# Varying a nanobody against LSm5

The target was the eukaryotic U6 snRNA-associated Sm-like protein LSm5.

Target sequence: MATSTTDTNPSQLLPLELVDKCIGSRIHIVMKSDKEIVGTLLGFDDFVNMVLEDVVEFELTAEGRRVTKLDQILLNGNNITMLIPGSEGPEV

Starting nanobody, numbered sequentially along the chain: QLQLVESGGGLVQAGGSLRLSCTASGSSALMGWFRQGPGKEREFVAVIFVEYGLTYYVDSVKGRFTISRDNAKNTLYLQMNSLKSEDTAVYYCAAVASPYESYWYWGKGTRVTVSS

Here is the predicted structure of the unmutated complex.
Amino acid sequence: MATSTTDTNPSQLLPLELVDKCIGSRIHIVMKSDKEIVGTLLGFDDFVNMVLEDVVEFELTAEGRRVTKLDQILLNGNNITMLIPGSEGPEV
Amino acid sequence: QLQLVESGGGLVQAGGSLRLSCTASGSSALMGWFRQGPGKEREFVAVIFVEYGLTYYVDSVKGRFTISRDNAKNTLYLQMNSLKSEDTAVYYCAAVASPYESYWYWGKGTRVTVSS
């Protein structure tokens, strides 16, 4: 009977559980840089290095937001700030 | 610069098996197989994260194809069983040397033809 006293839905949902649910689906990734990535998640490792395909990259520049399409990327997990399941990224 | 050389492609009857190999000239963080069928875009087949051996497959090959790697030989394998005519394609080995490199290296491909 030793359970949480008030909150049984912890705000500590592990990022790996979120990432695992996105395999085969679109995922929106906010980078530590001014870049955002949307792509189909093919797989990831314990360090949240991610393999993505059908990628759209959004970059904020002095001239506005740049949109670049890429076939496949391996994304280093250390560069990720936030993960958003199912999003198509910011309005362009 | 990482070099990738595929081998093992050929003609095989439906229901048969074939094993592809890819020898890399150096270390990789990620290796995988992609394929391009007649009149189609290149598609993902399977990848392996080299350090811990985690693997991922496209749904259409799950249970039939197995990706594996011999770390001592820097050689990637794709064991293809229960082959179907839809598996006919040029199969490409691909790799990323380290997680801090964004560049993908590609082999020249090896052709697999599955006849009925």

All structures and binding effects described here were computed, not measured.

## Round 1: Positions 30 and 56

The first variant changed L to Q at position 30 and Y to F at position 56, and its predicted affinity was lower. In the starting binder, L30 rested on target V51, while Y56 lay against target I23, L42, G43 and F44 and hydrogen-bonded to the F44 backbone.

The variant could not be placed reliably on the target. Phenylalanine lacks tyrosine's hydrogen-bonding hydroxyl, and glutamine is a polar partner for valine, so either change could have been responsible. The start remained the current lead.

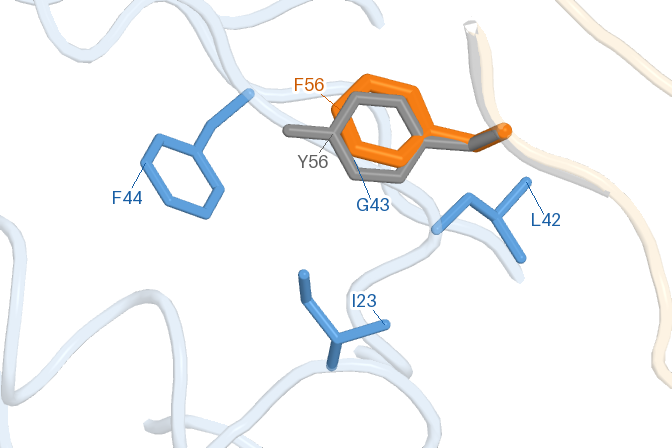
Y to F at position 56, overlaid on the earlier pose, with the old side chain gray, the new one orange and target I23, L42, G43 and F44 blue. In every panel, a dashed line is a polar contact in that particular model; the text counts only contacts that most of the models share.

## Round 2: Position 56

Changing Y to S at position 56 was predicted to diminish binding. No dependable pose emerged, and the change was dropped. Serine keeps a hydroxyl, but it was probably too short to reach the backbone of target F44 or to cover the surface around I23 and L42 as the ring had.

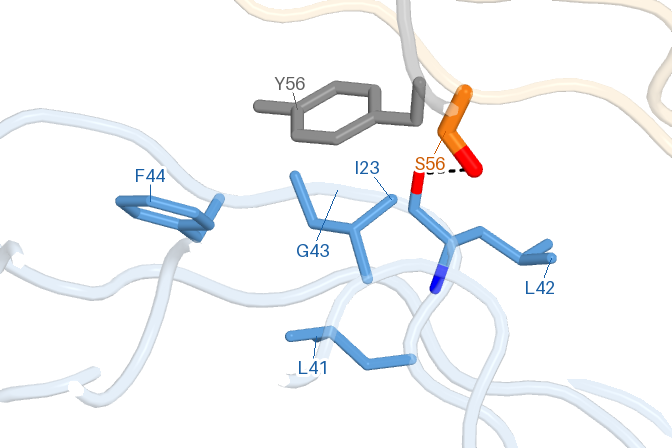
Y to S at position 56, beside target I23, L41, L42, G43 and F44.

## Round 3: Positions 52 and 100

Together, Y to W at position 52 and Y to S at position 100 were computed to be unfavorable. Binder Y52 had leaned on target F47, and binder Y100 on target N76. The variant's placement was uncertain, leaving no way to tell whether the larger ring or the small polar residue was at fault. Neither was kept.

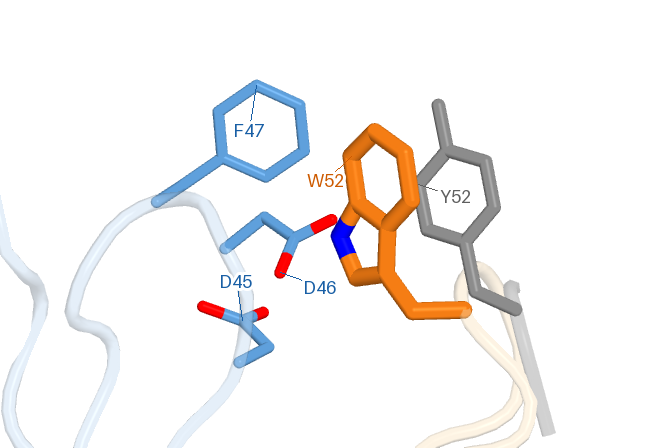
Y to W at position 52, overlaid on the earlier pose near target D45, D46 and F47.

## Round 4: Position 54

With L to Q at position 54, predicted binding was stronger. The binder's leucine had sat against target D45, a hydrocarbon beside a charged group. Glutamine preserved that contact and added a hydrogen bond to target D46. Its amide plausibly suited this acidic patch because it can donate hydrogen bonds, which leucine's side chain cannot. The Q54 variant became the current lead.

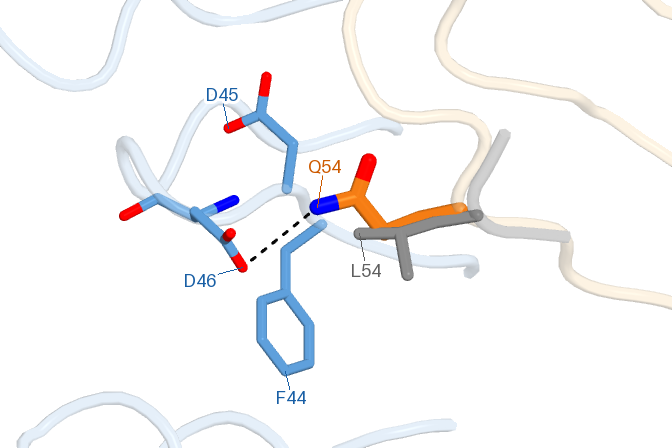
L to Q at position 54, with target F44, D45 and D46.

## Round 5: Position 49

Predicted affinity was much lower after a change of F to L at position 49, so the current lead stood. Binder F49 had spanned target G43, F44, D45, N49 and V51, whereas the leucine variant had no convincing pose. Glycine leaves room on a strand's surface for a flat ring to lie close, and the smaller, branched leucine probably could not match that fit.

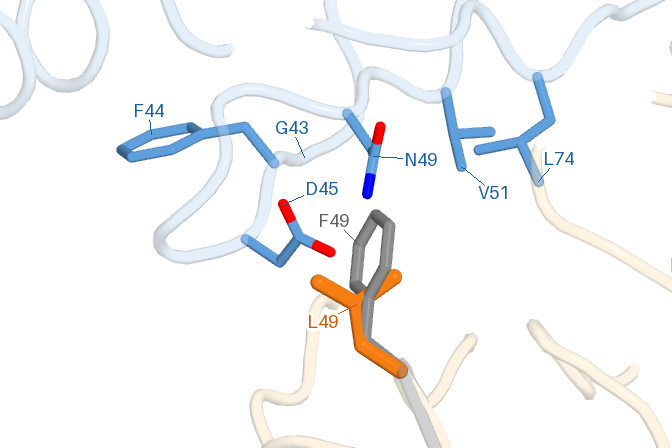
F to L at position 49, overlaid on the earlier pose by target G43, F44, D45, N49 and V51.

## Round 6: Positions 52 and 56

Pairing Y to F at position 52 with Y to Q at position 56 was expected to reduce affinity sharply. The pair gave no trustworthy complex and was discarded. Phenylalanine retained a ring that could in principle meet target F47, while glutamine removed the ring that had covered target I23 and L42 through F44. Round 2 made position 56 the likelier cause, though the two changes were not separated.

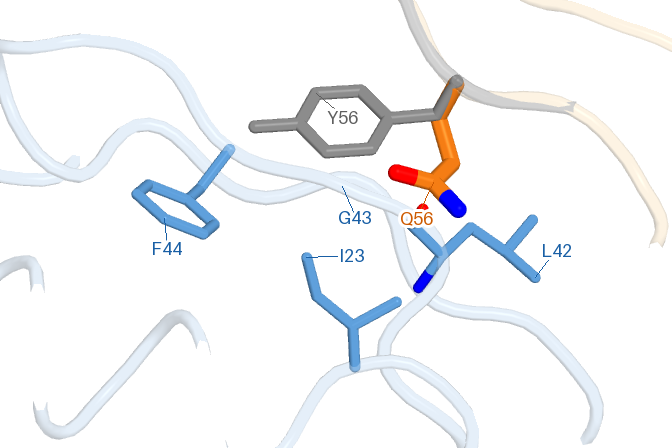
Y to Q at position 56, overlaid on the earlier pose with target I23, L42, G43 and F44.

## Round 7: Positions 49 and 96

This round combined F to L at position 49 with V to Y at position 96, and predicted binding was far weaker. Binder V96 had made a hydrophobic contact with target L74, but the new contacts could not be established. Losing the binder's F49 ring had already been very costly alone, so the tyrosine's effect was unclear. Both changes were left behind.

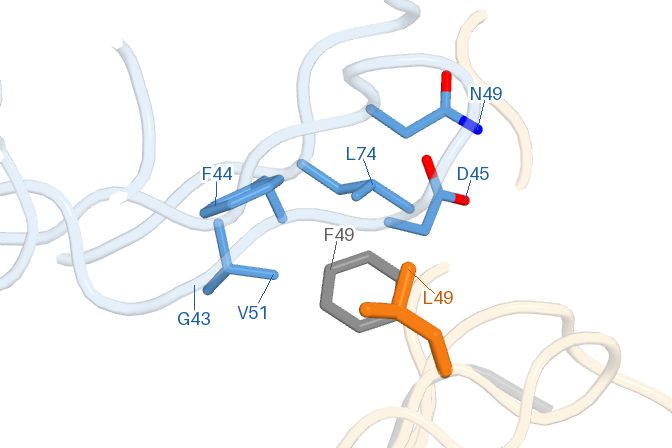
F to L at position 49, overlaid on the earlier pose among target G43, F44, D45, N49, V51 and L74.

## Round 8: Position 54

A change of Q to V at position 54 was computed to be strongly unfavorable, and Q54 stayed. The variant had no reliable pose. Valine cannot supply glutamine's side-chain hydrogen bond to target D46, and its short, branched shape may also have been a poor fit against target D45.

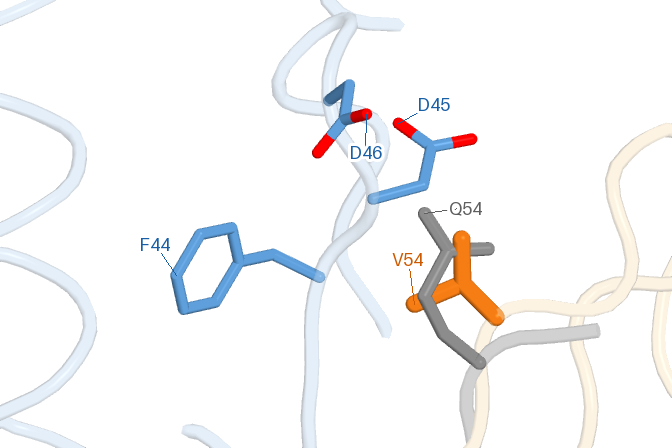
Q to V at position 54, near target F44, D45 and D46.

## Round 9: Positions 49 and 99

Changing F to W at position 49 and P to F at position 99 was predicted to diminish binding greatly. In the current lead, F49 lay across the target's strands, while P99 only grazed target N49, L74 and N76. The variant could not be positioned with confidence and was set aside. Two bulkier side chains may have crowded the interface, but neither could be blamed individually.

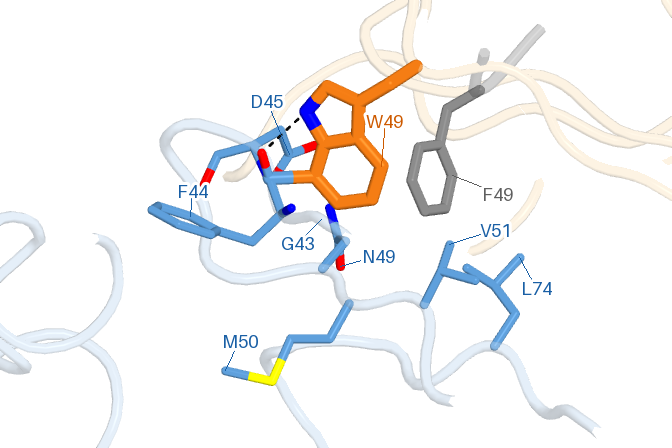
F to W at position 49, with target G43, F44, D45, N49, M50 and V51.

## Round 10: Positions 49 and 56

With F to Y at position 49 and Y to L at position 56, predicted affinity was far lower. Both original rings had contacted target G43 and F44, and no clear binding arrangement survived their replacement. Burying a new hydroxyl at position 49 could have been costly, as could losing the ring and hydrogen bond at position 56. The current lead was unchanged.

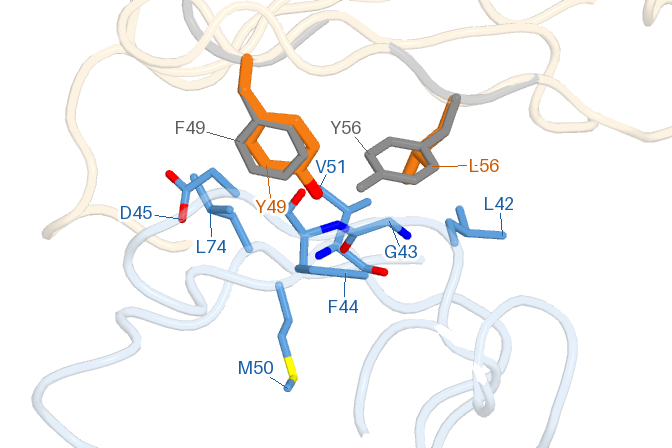
F to Y at position 49 and Y to L at position 56, overlaid on the earlier pose along target L42, G43, F44, D45 and V51.

## Round 11: Position 54

Predicted binding was weaker with Q to K at position 54. Lysine might seem a natural partner for two aspartates, but it only brushed target F44, D45 and D46, and the hydrogen bond to D46 disappeared. Elsewhere, binder F34 gained a contact with target Q72, apparently too little to compensate. Glutamine was retained.

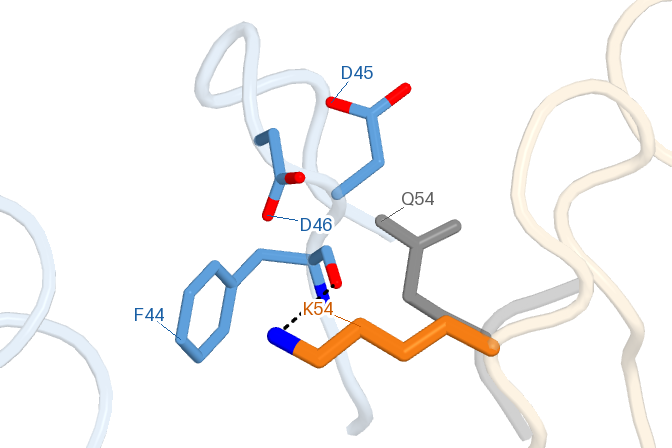
Q to K at position 54, beside target F44, D45 and D46.

## Round 12: Position 49

On its own, F to I at position 49 was expected to reduce affinity severely. As with leucine, no credible pose was found, and F49 stayed. The two results suggested that the target surface around G43 and V51 needed the breadth of a flat ring as well as hydrophobic character.

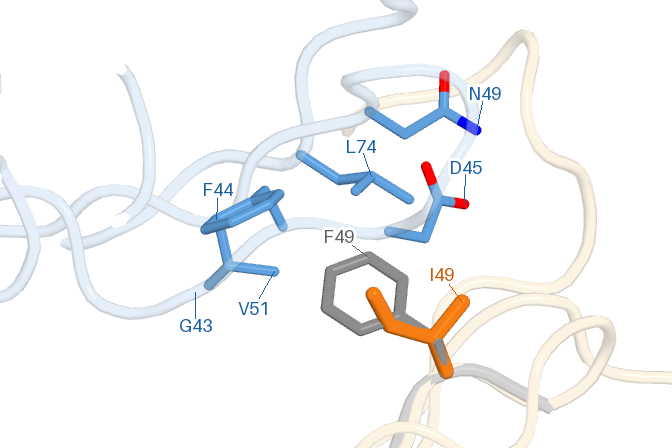
F to I at position 49, overlaid on the earlier pose near target G43, F44, D45, N49 and V51.

## Round 13: Position 100

Changing Y to A at position 100 was predicted to boost binding. The tyrosine had rested against target N76, whereas alanine made no consistent contact with the target, so the contacts did not explain the gain. Perhaps the smaller residue let the binder's loop settle more easily. A100 joined Q54 in the current lead.

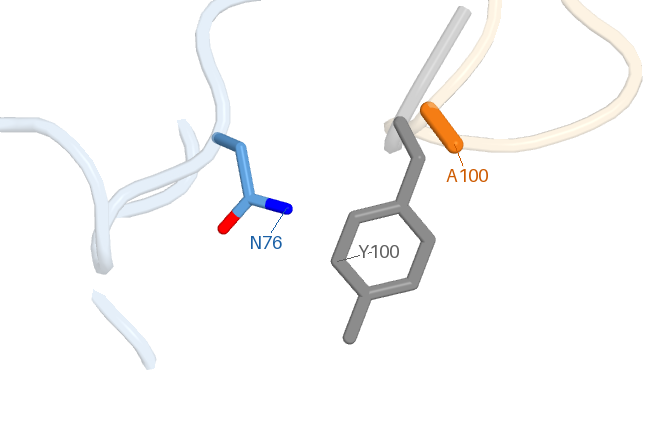
Y to A at position 100, with target N76.

## Round 14: Position 54

The change of Q to R at position 54 was computed to be unfavorable and was not carried forward. Arginine kept the contact with target D45 and replaced the hydrogen bond to target D46 with a salt bridge. That attraction may not have repaid the cost of ordering a long side chain and stripping water from the charges.

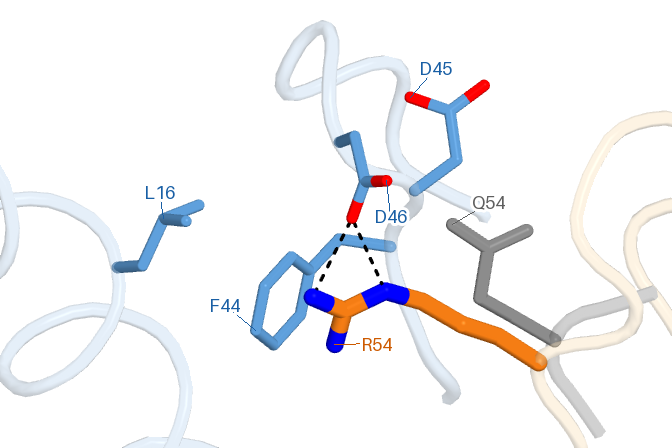
Q to R at position 54, among target L16, F44, D45 and D46.

## Round 15: Position 96

After V to R at position 96, predicted binding was much weaker. Valine had offered target L74 a compact, nonpolar partner. The arginine variant's pose was unresolved, but a long, charged side chain probably fitted that spot poorly. The current lead kept V96.

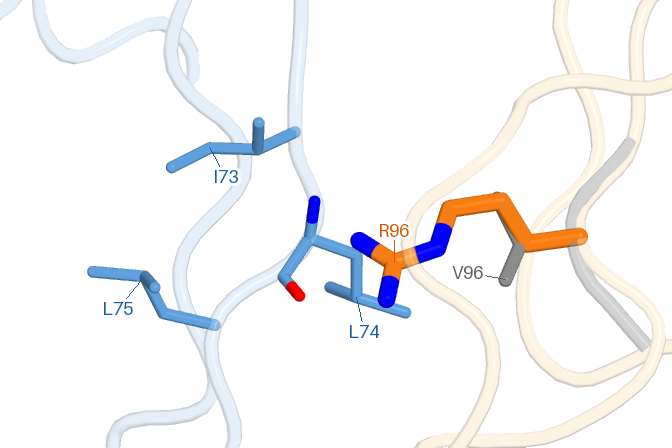
V to R at position 96, overlaid on the earlier pose by target I73, L74 and L75.

## Round 16: Positions 52 and 99

Combining Y to G at position 52 with P to L at position 99 was expected to enhance affinity. Glycine gave up the tyrosine's contact with target F47 and formed no lasting replacement. Binder P99 had by now been resting on target N76, whereas leucine lay against target N49 and L74.

The hydrophobic contact with L74 was a plausible source of the gain, though glycine's flexibility could also have helped. Neither change was tested alone, and both entered the current lead.

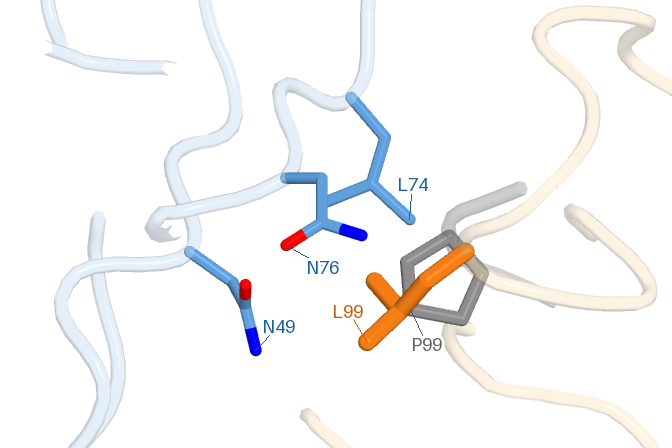
P to L at position 99, with target N49, L74 and N76.

## What LSm5 wants from a binder

The best design came from round 16 and carried G52, Q54, L99 and A100. Its predicted affinity was much higher than the start's, and its interface was modelled with confidence.

Final sequence: QLQLVESGGGLVQAGGSLRLSCTASGSSALMGWFRQGPGKEREFVAVIFVEGGQTYYVDSVKGRFTISRDNAKNTLYLQMNSLKSEDTAVYYCAAVASLAESYWYWGKGTRVTVSS

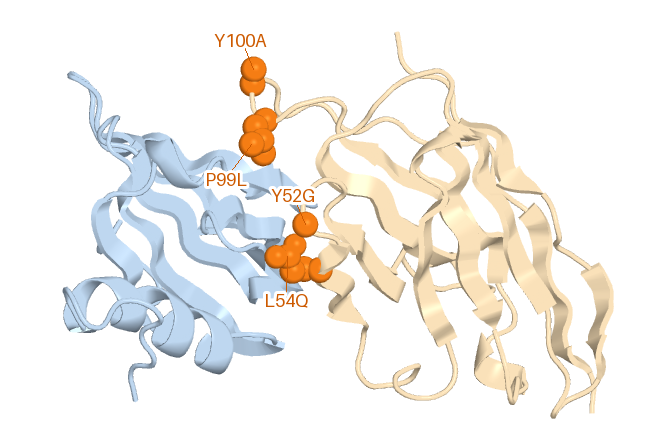
The final complex, with the target pale blue, the binder pale orange and the side chains that differ from the start as orange spheres.

The predictions favored two aromatic binder residues over the target's L42 to D45 strand: phenylalanine at position 49, and tyrosine at position 56 with its hydrogen bond to the target backbone. Beside target D45 and D46, they preferred a neutral hydrogen-bonding glutamine at position 54. Against target L74, the best design placed nonpolar V96 and L99. A small residue was favored at position 100, and the ring at position 52 was dispensable, at least alongside L99.

The remaining contacts were never probed individually. Binder L30 met target V51, binder F44 met target L42, binder W104 covered target V51, Q72 and I73, and binder W106 met target Q72.

The predictions argued against aliphatic residues at position 49, giving up tyrosine at position 56, nonpolar or positively charged residues at position 54, and arginine at position 96.